# Tuning a minibinder against a phosphopantetheine attachment site

Target, a phosphopantetheine attachment site from Pseudomonadota: MSEVKISEVIRGFFNNKPIFKNLSDEQDFFDIGASSLTVVDLQIQIEEVLNLEVATSKLMENPTLNGWISSYLDASERA

Starting binder: MDPGKAAELMAHTREIIKILPGHREEFLGFIDFMDKNPDKLEKIVTALQYYVKEIEPLITPEQIAQAKEVLDRMVDVLNQ

A model of the two together, with the target as the first chain:
């Protein structure tokens, strides 16, 4: 799966939530006040669409748009 | 599949509410999410561990120790 497709899906889910309006690619989600429950909810929704899995701890330790896109790209290259 | 894992984890999360009553609403959110997503329990427990870590500066060392003990038992449930 291409990085463009992975990026479009991930950004689409984040952009649907008002708290992530104007989120920059390297902005830490927790610094703007997102809860870990909100973040894991996004993980579950994204993985259902992409049919990929990434360890939740990896996503929590890399909580930026670029960190998630990179993590899912890595997962897609090993699938 | 152990059909009791979600119920057991939800009960343990209620134990954490008793330790941390000031954070009741957040833990109720985790309970609701476990109920609705019983096939995603490992992910949800991981997120719960990160939530407790985030609030450690706001709670006492005794509350931290008690909450972590419950979290360890929750991880044990996932590994059964």
């Amino acid at each position: 799966m291409s990085e463009v497709k992975i990026s479009e899906v991930i950004r689409g889910f984040f952009n649907n939530k008002p708290i992530f309006k104007n989120l920059s690619d390297e902005q830490d989600f927790f610094d703007i006040g997102a809860s870990s429950l909100t973040v894991v909810d996004l993980q579950i929704q994204i993985e259902e669409v992409l049919n990929l899995e990434v360890a939740t701890s990896k996503l929590m330790e890399n909580p930026t748009l670029n960190g998630w896109i990179s993590s899912y790209l890595d997962a897609s290259e090993r699938a | 599949m152990d059909p009791g894992k979600a119920a057991e984890l939800m009960a343990h999360t209620r134990e954490i509410i008793k330790i941390l009553p000031g954070h009741r609403e957040e833990f109720l959110g985790f309970i609701d999410f476990m109920d609705k997503n019983p096939d995603k329990l490992e992910k949800i427990v991981t997120a719960l561990q990160y939530y407790v870590k985030e609030i450690e500066p706001l709670i006492t060392p005794e509350q931290i120790a008690q909450a972590k003990e419950v979290l360890d038992r929750m991880v044990d449930v996932l590994n059964q």

The site is mostly helical, with hydrophobic Leu37, Val40, Ile44 and Met60 among polar and acidic neighbors. The binder meets it through its second helix, its third helix and the connecting loop. All structures and binding outcomes are computed, not measured, and reflect a model's assessment of the interface.

Each mutant changes the binder and is compared with the parent sequence, the best design so far.

## 1. I44M

What does methionine do at position 44 in the third helix?

Prediction: Affinity is much lower. Binder Ile44 only grazes target Val40, whereas Met44 rests against it. Binder Phe33 loses Val40 and binder Tyr50 loses target Ser57, so the longer chain may disturb the surrounding fit.

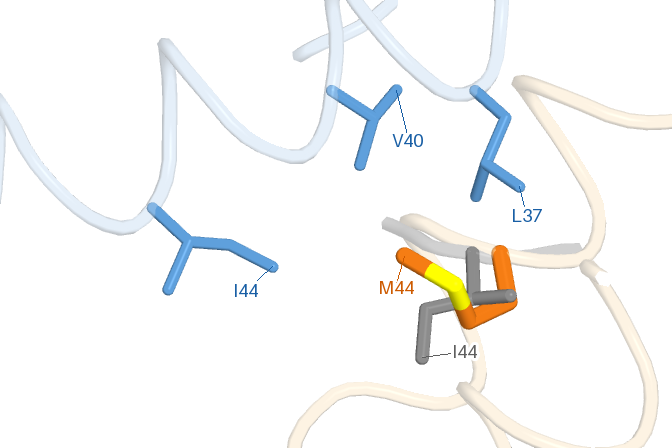
I44M, with the old side chain gray, the new one orange, and target Leu37, Val40 and Ile44 blue. Throughout, dashed lines are the polar contacts of just the one model drawn; the text goes by what most predictions agree on, which may be fewer bonds.

## 2. G29L+Y50L

How does a new leucine in each contacting helix fare?

Prediction: Affinity falls sharply. Binder position 29 skims target Leu37 either way. Binder Leu50 keeps target Met60 and adds Ser36, but gives up tyrosine's contacts with Ser57 and Glu61, including a Glu61 hydrogen bond that leucine's side chain cannot make.

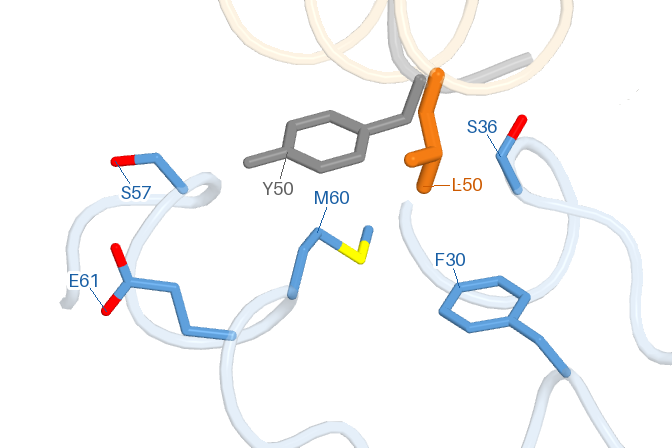
Y50L with target Ser36, Ser57, Met60 and Glu61.

## 3. E26I+K40H

What follows when isoleucine and histidine replace two charged residues?

Prediction: Affinity is higher, and this mutant becomes the parent sequence. Binder Glu26 has no stable contact, while Ile26 finds a hydrophobic partner in target Leu37. In the loop, binder His40 touches target Ile44, as lysine does. Either change could be responsible, and the gain comes despite losing the salt bridge between binder Lys43 and target Glu47.

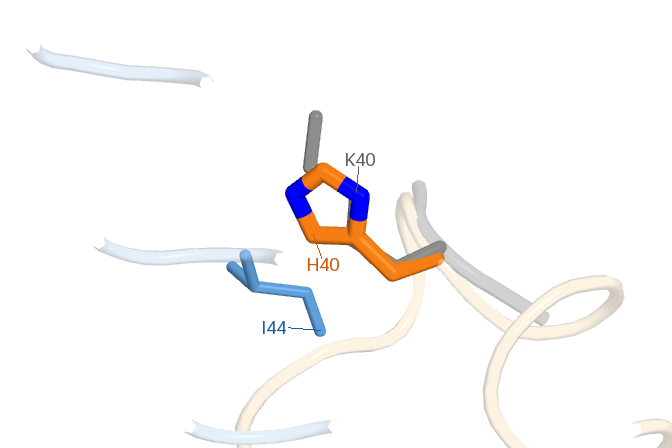
K40H beside target Ile44.

## 4. F33Y+T46L

What if position 33 gains a hydroxyl and position 46 loses one?

Prediction: Affinity is lower. Binder Tyr33 hydrogen-bonds to target Asp41 but loses Val40. Binder Leu46 keeps target Thr56 and adds Ser57, while binder Ile26 leaves target Leu37. Lost hydrophobic packing may outweigh the additions.

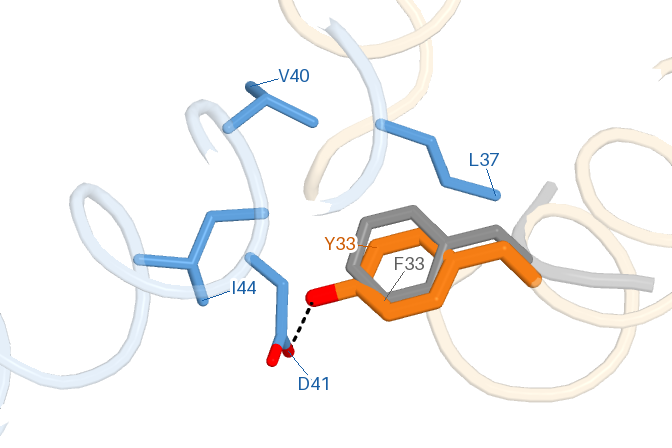
F33Y with target Leu37, Val40, Asp41 and Ile44.

## 5. F30L+Y51W

How does shrinking one aromatic residue and enlarging another play out?

Prediction: Much lower affinity results. Binder Trp51 reaches target Leu37 and makes a backbone hydrogen bond with Ser36. However, binder Leu30 only brushes Leu37, which Phe30 covers, and binder Ile26 and Phe33 lose it too, suggesting a loosened second helix.

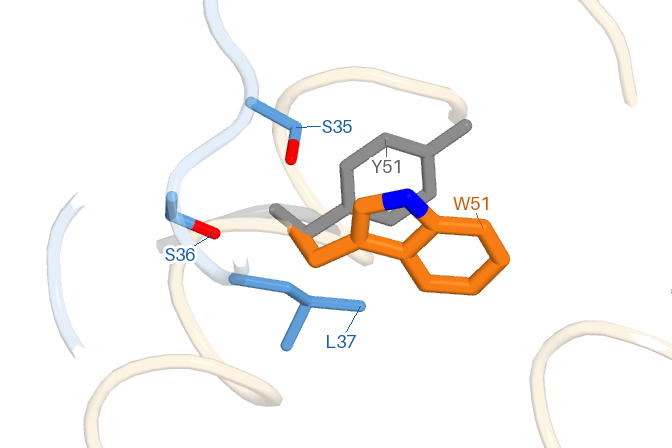
Y51W with target Ser35, Ser36 and Leu37.

## 6. F33L

What happens with leucine at position 33 in the second helix?

Prediction: Affinity rises, and F33L joins the parent sequence. Binder Leu33 keeps target Asp41 and Ile44 while releasing Leu37 and Val40. Binder Asn37 and Ile44 now both meet target Ile44, so the smaller side chain may let its neighbors settle closer.

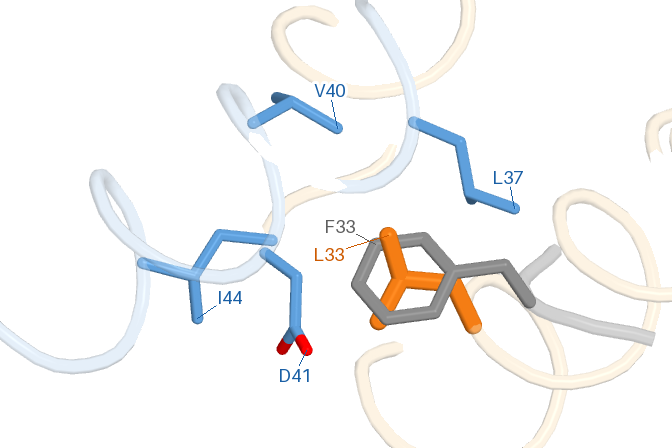
F33L with target Leu37, Val40, Asp41 and Ile44.

## 7. G29Y+Y50L

What if tyrosine appears at position 29 and leaves position 50?

Prediction: Affinity is far lower. Unlike glycine, binder Tyr29 lies against target Leu37 and hydrogen-bonds to Asp41, while binder Leu33 trades target Asp41 and Ile44 for Leu37. Binder Leu50 retains only target Met60. Either disruption could contribute.

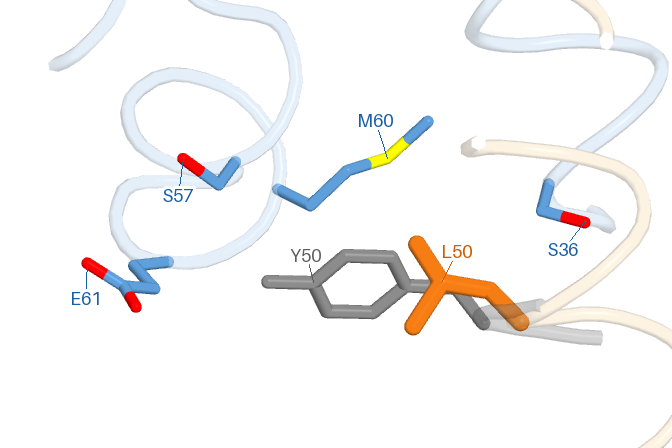
Y50L with target Ser36, Ser57, Met60 and Glu61.

## 8. I26T+H40K

How do threonine at 26 and a return to lysine at 40 compare?

Prediction: Affinity is about the same, so the parent sequence stays. Binder Thr26 contacts target Leu37, which Ile26 by now only grazes. Binder Lys40 keeps target Ile44 but lacks the hydrogen bond His40 now makes to target Glu48. These effects may be small or may cancel.

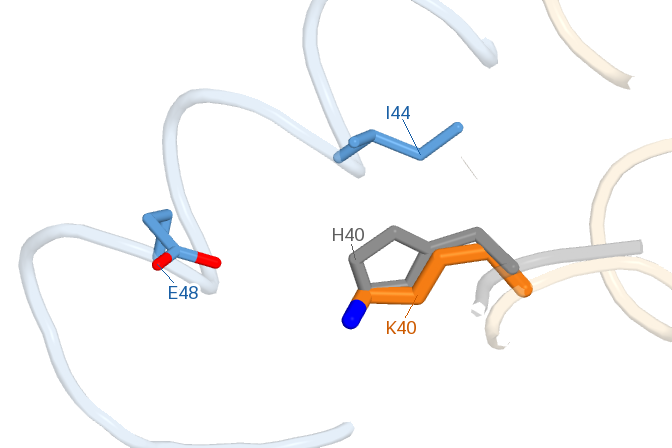
H40K with target Ile44 and Glu48.

## 9. I44W+Y50D

What do tryptophan and aspartate do in the third helix?

Prediction: Affinity drops steeply. The mutant cannot be placed reliably, so its contacts are unknown. Tryptophan may crowd the spot where binder Ile44 meets target Ile44, and aspartate may repel target Glu61, the partner of binder Tyr50.

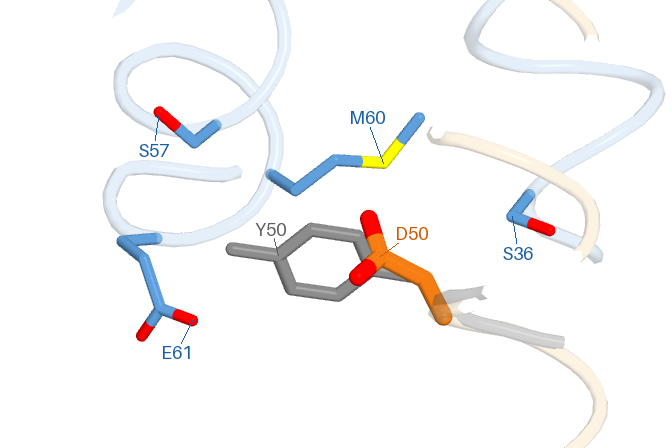
Y50D, overlaid on the parent's pose, with target Ser36, Ser57, Met60 and Glu61.

## 10. F30M+Y50T

What if methionine and threonine replace two aromatic residues?

Prediction: This mutant has much lower affinity. Binder Met30 still contacts target Leu37. Binder Thr50 touches target Ser36 and Met60 but loses Ser57 and Glu61, probably because it lacks tyrosine's reach.

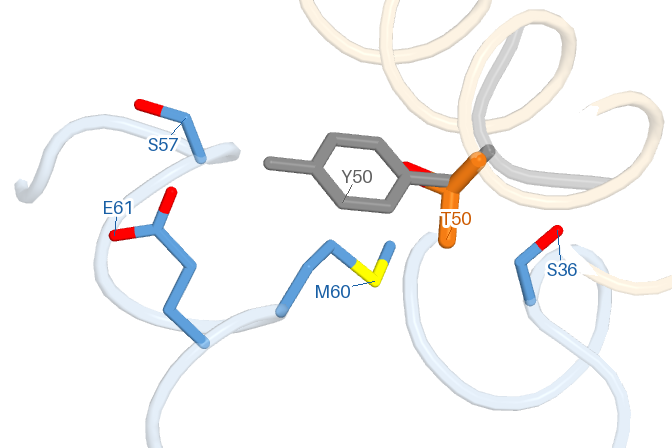
Y50T with target Ser36, Ser57, Met60 and Glu61.

## 11. I44L+T46H

How does the third helix take leucine at 44 and histidine at 46?

Prediction: Affinity goes down. Binder Leu44 keeps target Ile44 and adds Val40, and binder His46 keeps target Thr56. Elsewhere, binder Leu33 loses target Ile44 and binder Ala47 loses packing against target Ser36, hinting at a poorer fit.

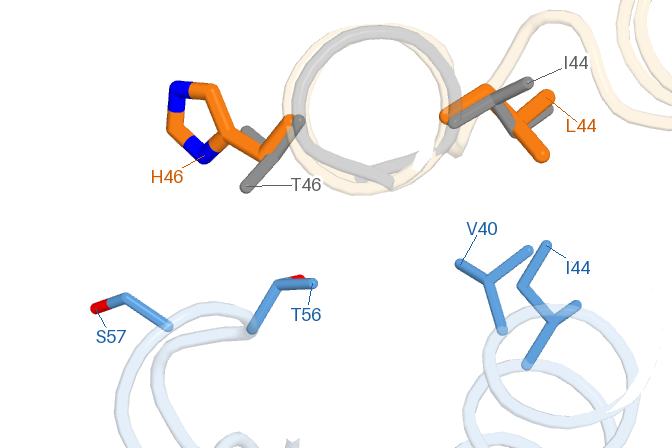
I44L+T46H with target Val40, Ile44, Thr56 and Ser57.

## 12. K43H+A47H

What comes of two histidines one helical turn apart?

Prediction: Affinity is much lower. Binder His43 adds hydrogen bonds to target Gln43, Glu47 and Thr56. Binder His47 gains target Val39, Gln43 and Thr56, but loses alanine's backbone hydrogen bond with Ser36. Binder Leu33 and Tyr50 also shed contacts, so bulk at 47 may shift the interface.

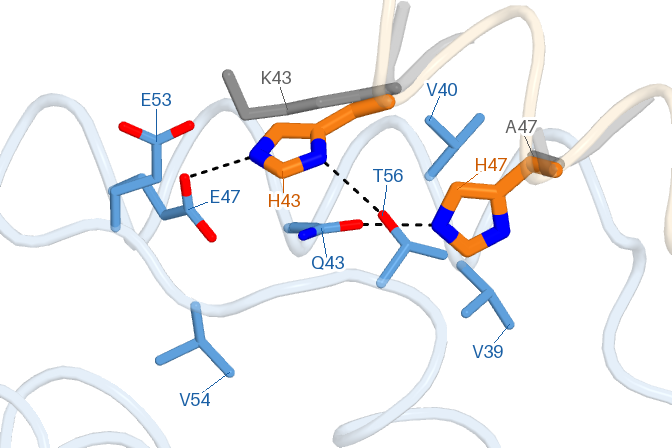
K43H+A47H with target Val39, Val40, Gln43, Glu47 and Thr56.

## 13. R24Q

What does glutamine do at position 24 in the second helix?

Prediction: Affinity is essentially unchanged, and the change is not kept. Neither arginine nor glutamine holds a lasting target contact here, which probably explains the tolerance.

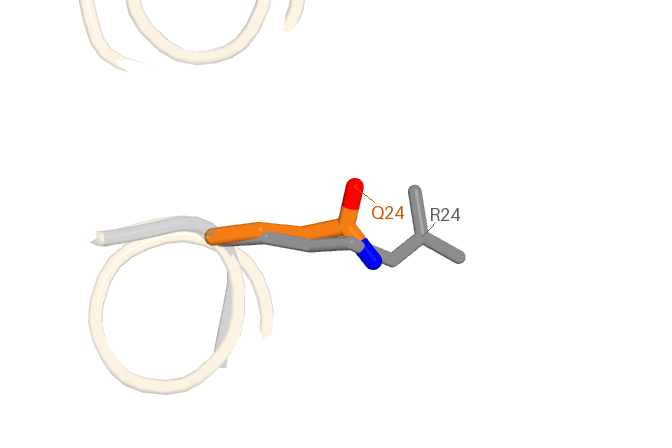
R24Q, with no target residue near enough to draw.

## 14. F30V

How does valine compare with phenylalanine at position 30?

Prediction: Valine gives far lower affinity. It still touches target Leu37, now joined by binder Tyr51, but binder Leu33 loses target Ile44. This single change suggests that the ring's size and shape matter beyond simple hydrophobicity.

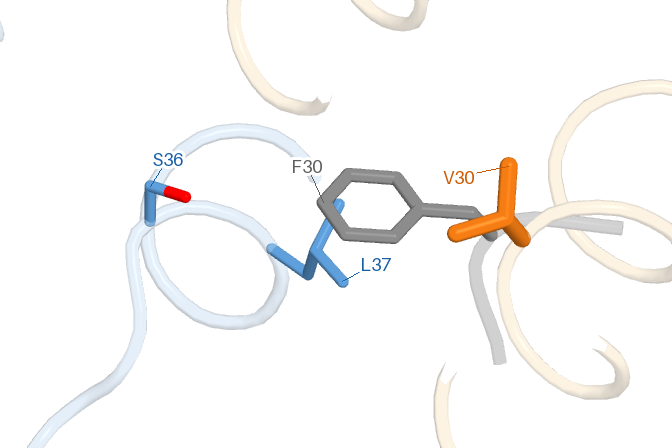
F30V with target Ser36 and Leu37.

## 15. K43Q+E54R

What if the third helix has one charge removed and another reversed?

Prediction: Affinity holds roughly level, and neither change is carried forward. Binder position 43 exchanges packing against target Gln43 for a hydrogen bond to Glu47. Binder Glu54 skims target Ser36, whereas Arg54 lies against target Phe30. The new contacts bring no evident net benefit.

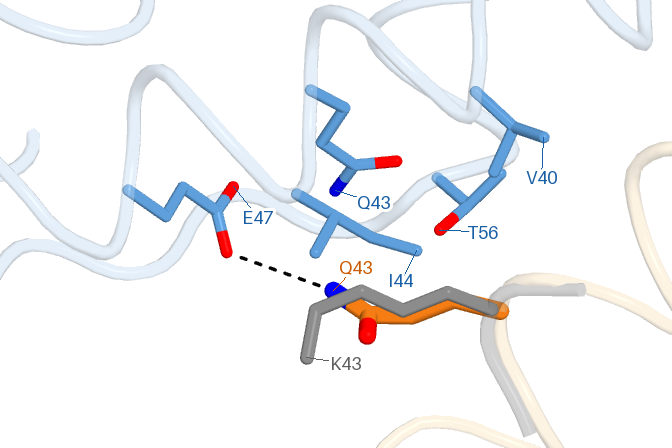
K43Q with target Val40, Gln43, Ile44, Glu47 and Thr56.

## 16. F30I+A47G

What happens with smaller residues at positions 30 and 47?

Prediction: Affinity is much lower. Binder Ile30 keeps target Leu37. Binder Gly47 loses the backbone hydrogen bond to target Ser36 and scarcely reaches Ser36, Val40 or Met60. Binder Glu54 gains a hydrogen bond to Ser36, but binder Tyr50 loses packing against target Glu61. Glycine may leave a gap or loosen the helix, and the missing ring at 30 may also count.

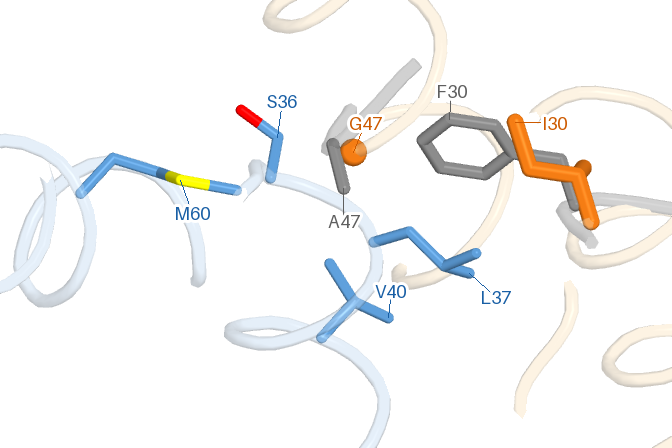
F30I+A47G with target Ser36, Leu37, Val40 and Met60.

## The best design

Mutant 6, carrying E26I+F33L+K40H, ranks best, with a confidently modelled interface and much higher predicted affinity than the start.

Final binder: MDPGKAAELMAHTREIIKILPGHREIFLGFIDLMDKNPDHLEKIVTALQYYVKEIEPLITPEQIAQAKEVLDRMVDVLNQ

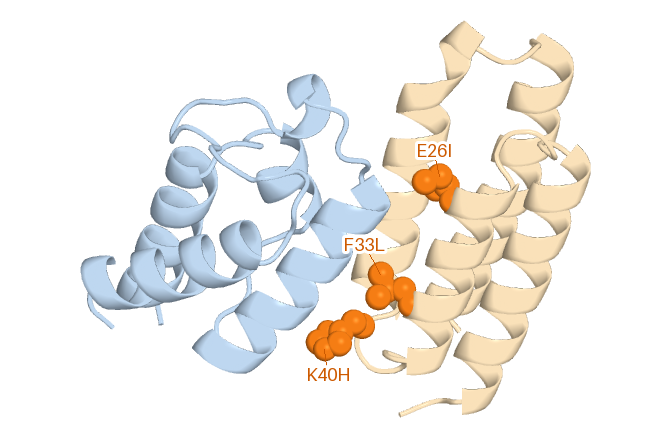
The final complex, with the target pale blue, the binder pale orange and the side chains of E26I+F33L+K40H as orange spheres.

## What this target wants

The predictions favor binder Phe30 against target Leu37, a small Ala47 against target Ser36 and Val40, and Tyr50 spanning target Ser57, Met60 and Glu61, with a hydrogen bond to the last. Every mutant altering these three fares far worse, although only position 30 is tested alone.

Around target Ile44, they favor leucine over phenylalanine at binder position 33, supported by binder Asn37, His40 and Ile44. Binder Thr46 supplies a small polar partner for target Thr56. Binder positions 24, 26, 40, 43 and 54 appear more tolerant.

The changes to avoid, by these predictions, are removing the rings at binder positions 30 and 50, lengthening or enlarging 44, and resizing 47. Extra hydrogen bonds offer no predicted advantage in the mutants that also lose the packing of binder position 33.